The starting design was a helical minibinder of 89 residues that lay with its second helix across the helices and loops of a bacterial calcium binding protein.

The target's sequence was: MSPWAPAALEALIEEATVDAYGEDEQLTGFFTMIEESLAVPFTTTVLGVEVSVVGVDLAEDGRVVARCARGSVRQDIGILDLPLPEPAPEGWQWIEAYRYWAR

The binder began as: SIEALIAMHESLVVLSRELVRRVAATPDPGARMKLKLNFYADVMKFKRAMRELAKTASPETKRKIAELRAGNDANLDELERELAEIERQ

Predicted structure:
């Protein structure tokens, strides 16, 4: 599924987690890269329903989440649980690096 | 710029003091976690900014960046000790 070779993902992880010593710093490293790089808004389909991803956030349980909207309805969905559209939004490599780091 | 990095470091020192106070006043573990993560996001922005400047920095500026890194490491060590103390209460 991922077009990224392990060495390429390792390089992205190193950049996102520069000089980070603990998992909290490493996690927030991925958050800042995604927040700054992911092209929002974009549309994706979750369980057959189109939703708009309008941003990213840090959840109280220590996950990076996508801020999703459909009309007046808002819901955060774990960004690793979010199906990416084709073509994927610019900045998606940071989501894949986060996925690889978290595996 | 090195001046921007100095300002970021000074801001992080102030924010770390505020974080200790806020965590001490916040009994909910999830709310504590979010406070800590928001602060660490600022730390990572600072660390990345230091790496970016270092790429084109003169030896003199690289030495100043190393001093800022050491100061940041010391501040984070102090913060972690204080947060651990709060958790024991």

All structures and outcomes here were computed rather than measured, with each effect judged by how a structure prediction model scored the interface.

In the middle of helix 2, binder residues L37, Y40, A41 and M44 rested against the target's stretch from T17 to F31. Basic side chains flanked them, with binder K34, K45, K47, R48 and R51 forming salt bridges to target D57, E35, E25, E36 and E14, respectively. From helix 3, binder R69 paired with target D19.

The first design combined Y40Q and R48L, both in helix 2, and was far inferior to the start by the score. Binder Y40 had lain against target D24, E25 and T28, while R48 had hydrogen-bonded to target T32 and the G29 backbone, touched M33 and paired with E36. Glutamine lacks the broad ring, and leucine cannot make those polar bonds. The mutant could not be placed reliably on the target, however, and the effects of the two mutations could not be separated.

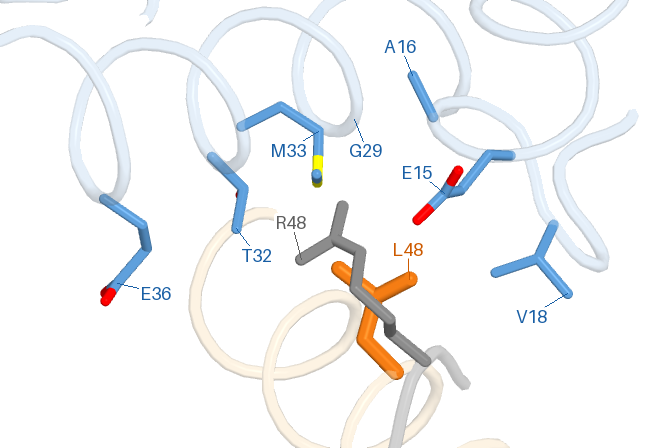
R48L is shown near target G29, T32, M33 and E36, with the old side chain in gray, the new one in orange and the target's residues in blue. Throughout, dashed lines are the polar contacts of just the one model drawn; a bond that most other predictions lack is treated as absent in the text.

G30H, early in helix 2, was expected to hurt badly. The glycine had only grazed E60 in a target loop, whereas histidine pressed against it. More contact brought no benefit, perhaps because there was little room for a ring so close to the loop.

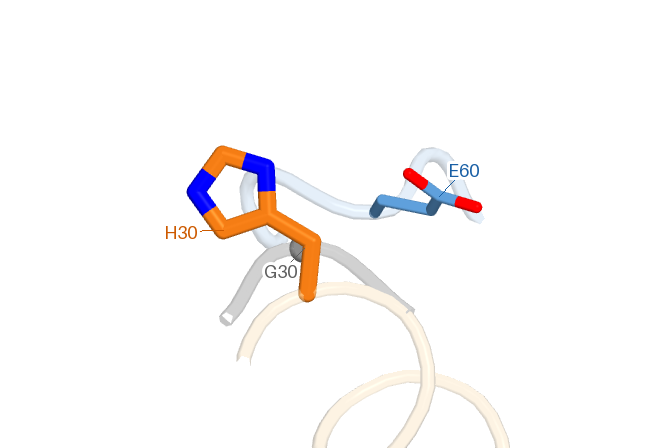
G30H is shown beside target E60.

The mutation A41R also left the binder far inferior to the start. Alanine had set its methyl group against target F31, and arginine reached both F31 and T32. A long, charged side chain was probably hard to accommodate where the two helices met so closely.

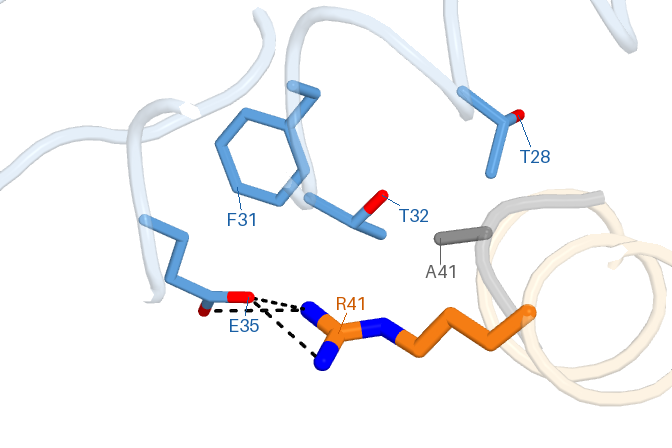
A41R is shown with target T28, F31, T32 and E35.

With L37S, the score pointed to a large loss. Leucine had fitted against target D24, L27 and T28, but serine scarcely reached T28 and L58. Other contacts went too, including those of binder K34 with target E60 and binder M44 with target A20. This suggested that the leucine's nonpolar bulk helped to seat the whole helix.

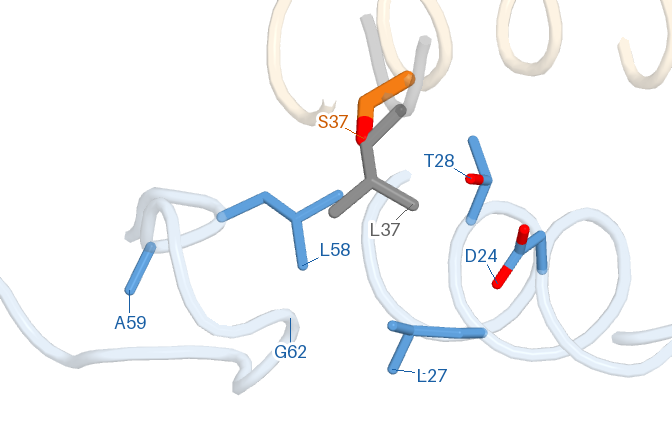
L37S is shown among target D24, L27, T28 and L58.

A design carrying M33T and K45R in helix 2 was superior by the score. Threonine, like the methionine before it, only brushed target E60 and G62, and it no longer approached D24. Arginine kept the lysine's contact with target T32 and its salt bridge to E35, while binder L37 gained a contact with target G62. The smaller residue at 33 may have let the helix settle closer, although neither mutation was tested alone. This became the working design.

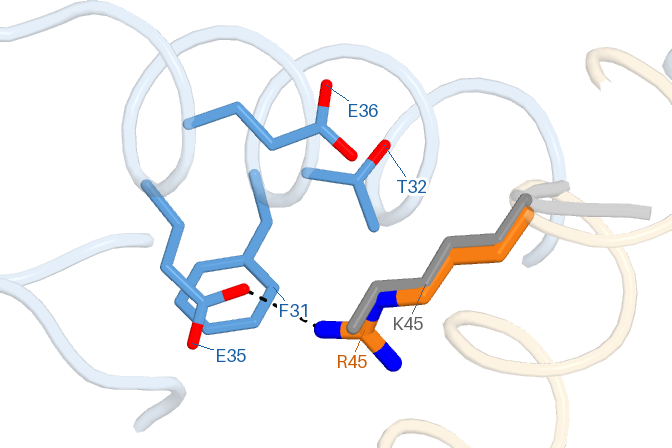
K45R is shown with target F31, T32, E35 and E36.

Adding L37N and R45Q to the working design was expected to hurt considerably. Leucine had been touching target D24, L27, T28, L58 and G62, of which the polar asparagine retained only T28 and L58. Glutamine stayed against target T32 but lacked the charge to form a salt bridge with E35. Either loss could have mattered, and the first echoed the result with serine.

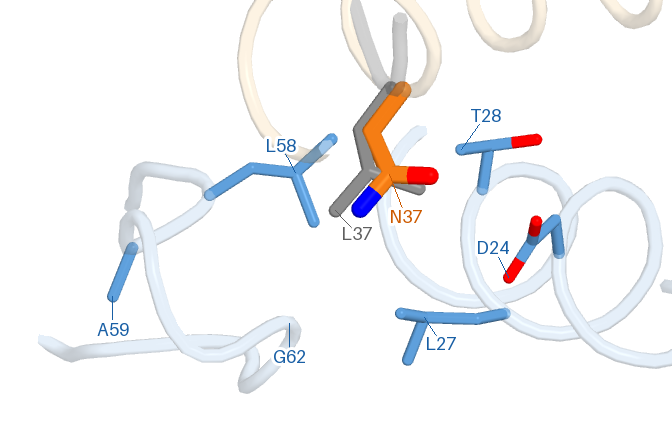
L37N is shown among target D24, L27, T28, L58 and G62.

T33H, M44F and P59E together gave a much inferior design. Histidine made hydrogen bonds to target D24 and the E60 backbone, and binder position 59 in helix 3 had no lasting contact with the target in either form. Methionine had extended along target T17, V18, A20, E25 and G29, whereas phenylalanine lay against A16, G29, T32 and M33. Binder R45 also switched partners, from target E35 to E36. A rigid ring may have been unable to follow the surface as the flexible methionine did, but the other mutations could have shared the blame.

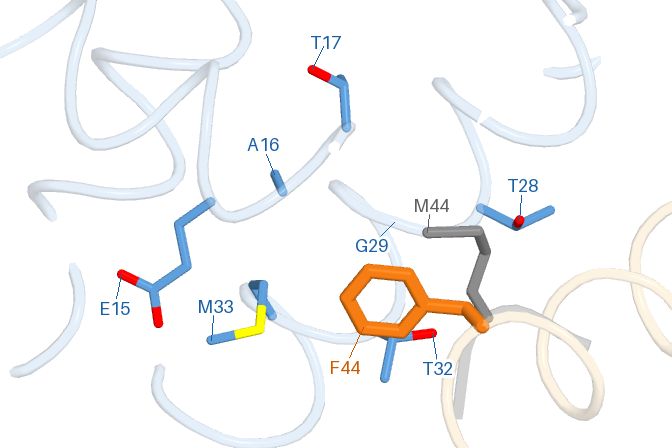
M44F is shown with target A16, T17, G29, T32 and M33.

R21A, in helix 1, left the score about level with that of the working design. Neither arginine nor alanine engaged the target consistently, which probably explained the indifference. The mutation was not kept.

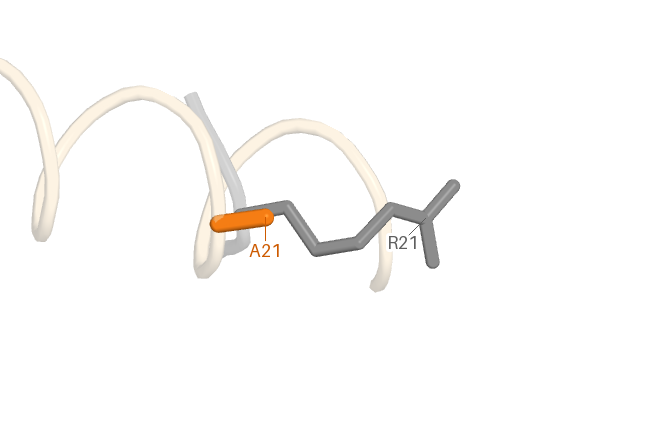
R21A is shown with no target residue near enough to draw.

The combination of A31G, R48Y and L76H was expected neither to help nor to hurt. Binder position 31 remained at the fringe of target E60. Tyrosine preserved the arginine's hydrogen bonds to the target backbone at A16 and G29, and its ring lay against A16, V18, T32 and M33, although the hydrogen bond to T32 was gone. On binder helix 3, H76 met target Y21 and D73 gained a hydrogen bond to it, while binder Y40 lost a backbone hydrogen bond to target T28. Tyrosine may have been a fair substitute for arginine, or gains and losses may have cancelled. The working design stayed as it was.

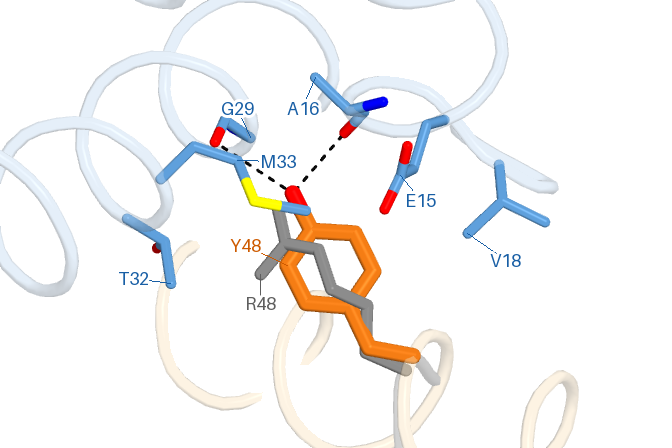
R48Y is shown with target A16, V18, G29, T32 and M33.

N38D, in helix 2, proved superior by the score. Asparagine had made only glancing contact with target L58, and aspartate placed a negative charge near target D57, which would ordinarily be unfavorable. Elsewhere, binder K34 gained a hydrogen bond to the target's L58 backbone, binder R48 settled against target G29, and binder M44 exchanged target T17 for T28. The aspartate may have oriented K34, one helical turn away, but its own target contacts did not explain the gain. N38D joined the working design.

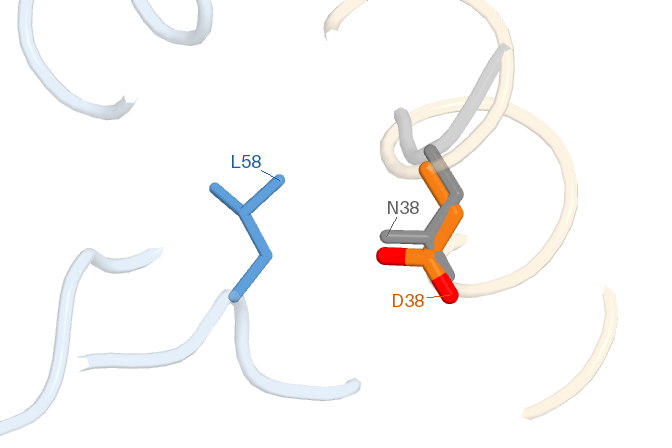
N38D is shown beside target L58.

K34M with R48H was expected to do great harm. Lysine had held target D57, L58 and E60, and arginine had hydrogen-bonded to target A16, G29 and T32. In their absence the binder adopted a different pose, with methionine on target V73 and histidine against target R63 and the D61 backbone. The two long, basic side chains, far apart on helix 2, had probably helped to fix its position, though their separate contributions remained unknown.

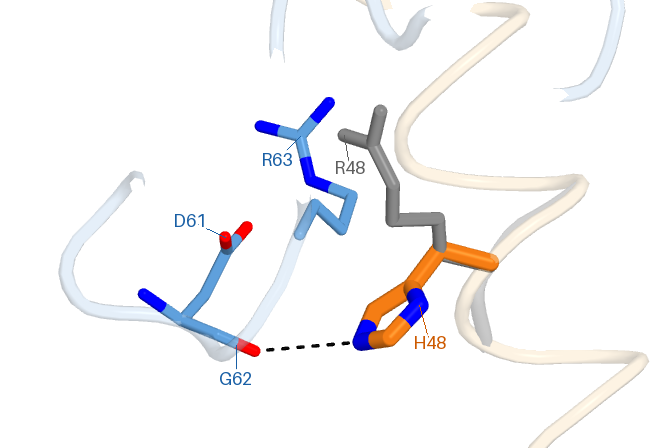
R48H is shown near target D61, G62 and R63, with the old binder laid onto the new pose.

A design with L76V, E78R and L79A, all in helix 3, was superior to the working design and replaced it. Valine, like leucine, only skimmed target E25, and binder positions 78 and 79 made no sustained contact before or after. Binder M44 lost its contact with target T28. These changes offered no clear explanation. Exchanging an acid for a base might have suited the acidic target, or the smaller side chains might have altered how helix 3 sat within the binder.

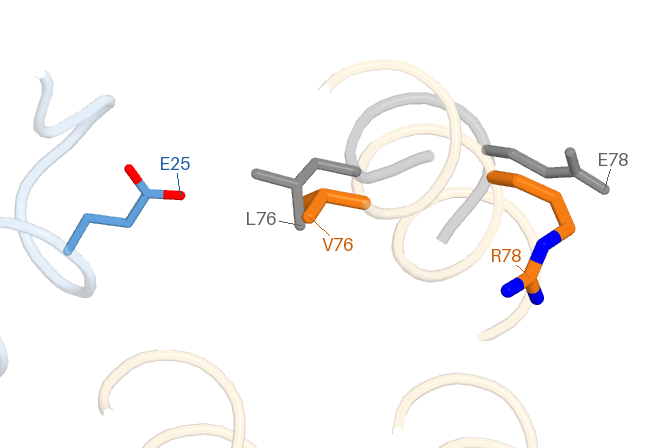
L76V and E78R are shown with target E25.

E3Q and K62R made no appreciable difference to the score. These binder positions, in helices 1 and 3, stayed clear of the interface, and neither mutation was retained. Since E3Q removed a negative charge, making the binder more positive did not appear to be sufficient in itself.

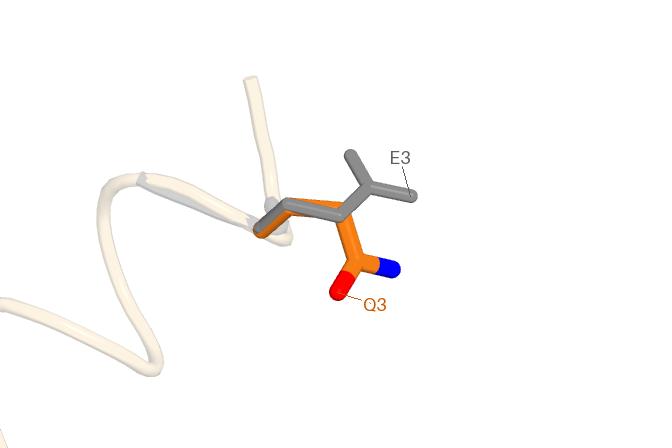
E3Q is shown with no target residue close enough to appear.

Pairing L37F with K47I produced a far inferior design. Phenylalanine touched the same target residues as leucine, although nearby binder A41 lost contact with target T28. Lysine had formed a salt bridge with target E25 and a hydrogen bond to the D19 backbone, and isoleucine gave up both, simply resting against target D19 and Y21. Losing those polar bonds was a plausible cause, but crowding by the larger ring could not be excluded.

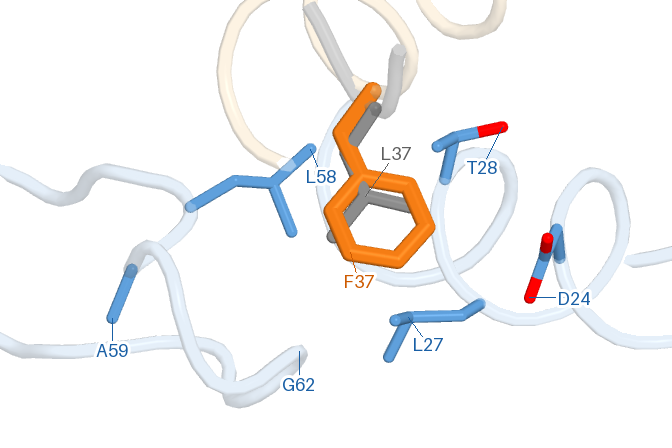
L37F is shown among target D24, L27, T28, L58 and G62.

By the score, A31Q was on a par with the working design. Glutamine at this early position in helix 2 came no more firmly against target E60 than alanine had, so its extra length and amide group apparently found no partner. It was not carried forward.

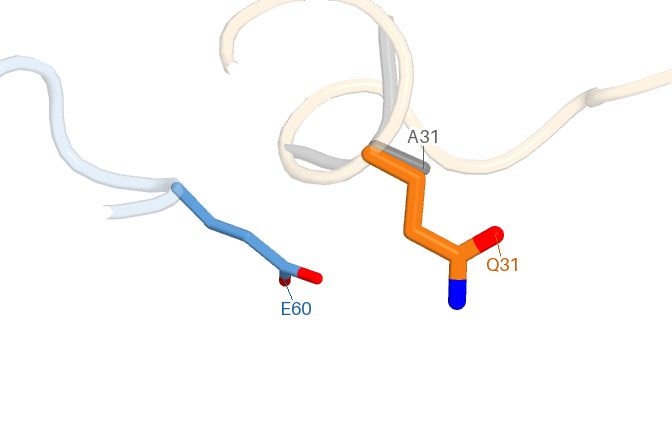
A31Q is shown beside target E60.

L37G and A41Y together were expected to hurt severely. Glycine surrendered the leucine's packing and kept only a faint contact with target L58. Tyrosine, replacing an alanine that had sat against target T28 and F31, lay on F31 and T32 and hydrogen-bonded to E35. Binder R45 lost its hold on target T32 and E35 and paired with E36 instead. The mutations seemed to have left a hollow at one position and displaced a neighbor from the other, in keeping with the separate results for L37S and A41R.

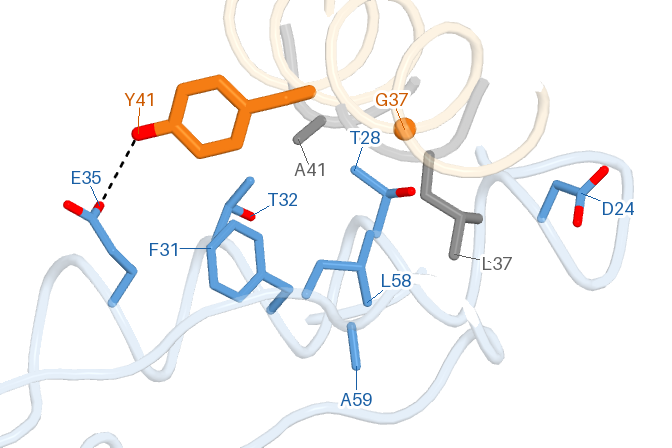
A41Y and L37G are shown with target D24, T28, F31, T32, E35 and L58.

The best design overall carried M33T, N38D, K45R, L76V, E78R and L79A. It was far superior to the start by the score, and its interface was predicted with confidence.

Its sequence was: SIEALIAMHESLVVLSRELVRRVAATPDPGARTKLKLDFYADVMRFKRAMRELAKTASPETKRKIAELRAGNDANVDRAERELAEIERQ

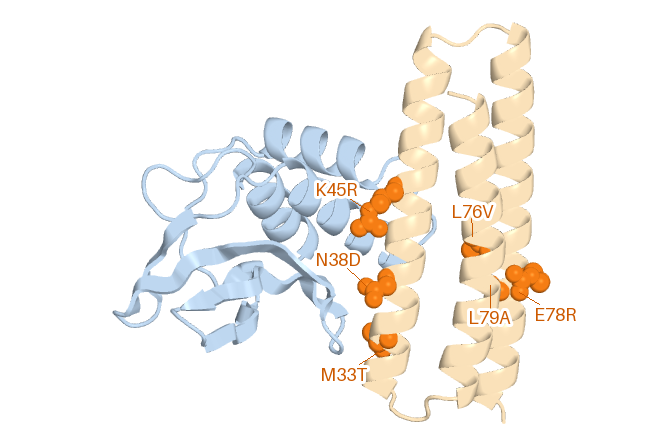
The whole final complex is shown with the target in pale blue, the binder in pale orange and the side chains that differ from the start as orange spheres.

For this target, the predictions favored a helix with a closely fitted, largely nonpolar center. Binder position 37 was best served by leucine, which bridged the target's helix at D24, L27 and T28 and its strands at L58 and G62. Position 41 suited a small alanine against target F31. The binder's aromatic Y40 and flexible M44 completed the center, although each was changed only alongside other mutations.

Around that center, the favored binder side chains were long hydrogen-bond donors, mostly positive: K34 for target D57 and L58, R45 for target E35, K47 for target D19 and E25, and R48 for target A16, G29 and T32. Tyrosine was tolerated at 48 in one combination. Aspartate was preferred to asparagine at binder position 38, while T33, R45 and the helix 3 mutations were supported only in the groups in which they arrived. The predictions argued against shrinking L37 or making it polar, against bulky residues at binder positions 30 and 41, and against combinations that stripped the flanking side chains of their salt bridges and hydrogen bonds.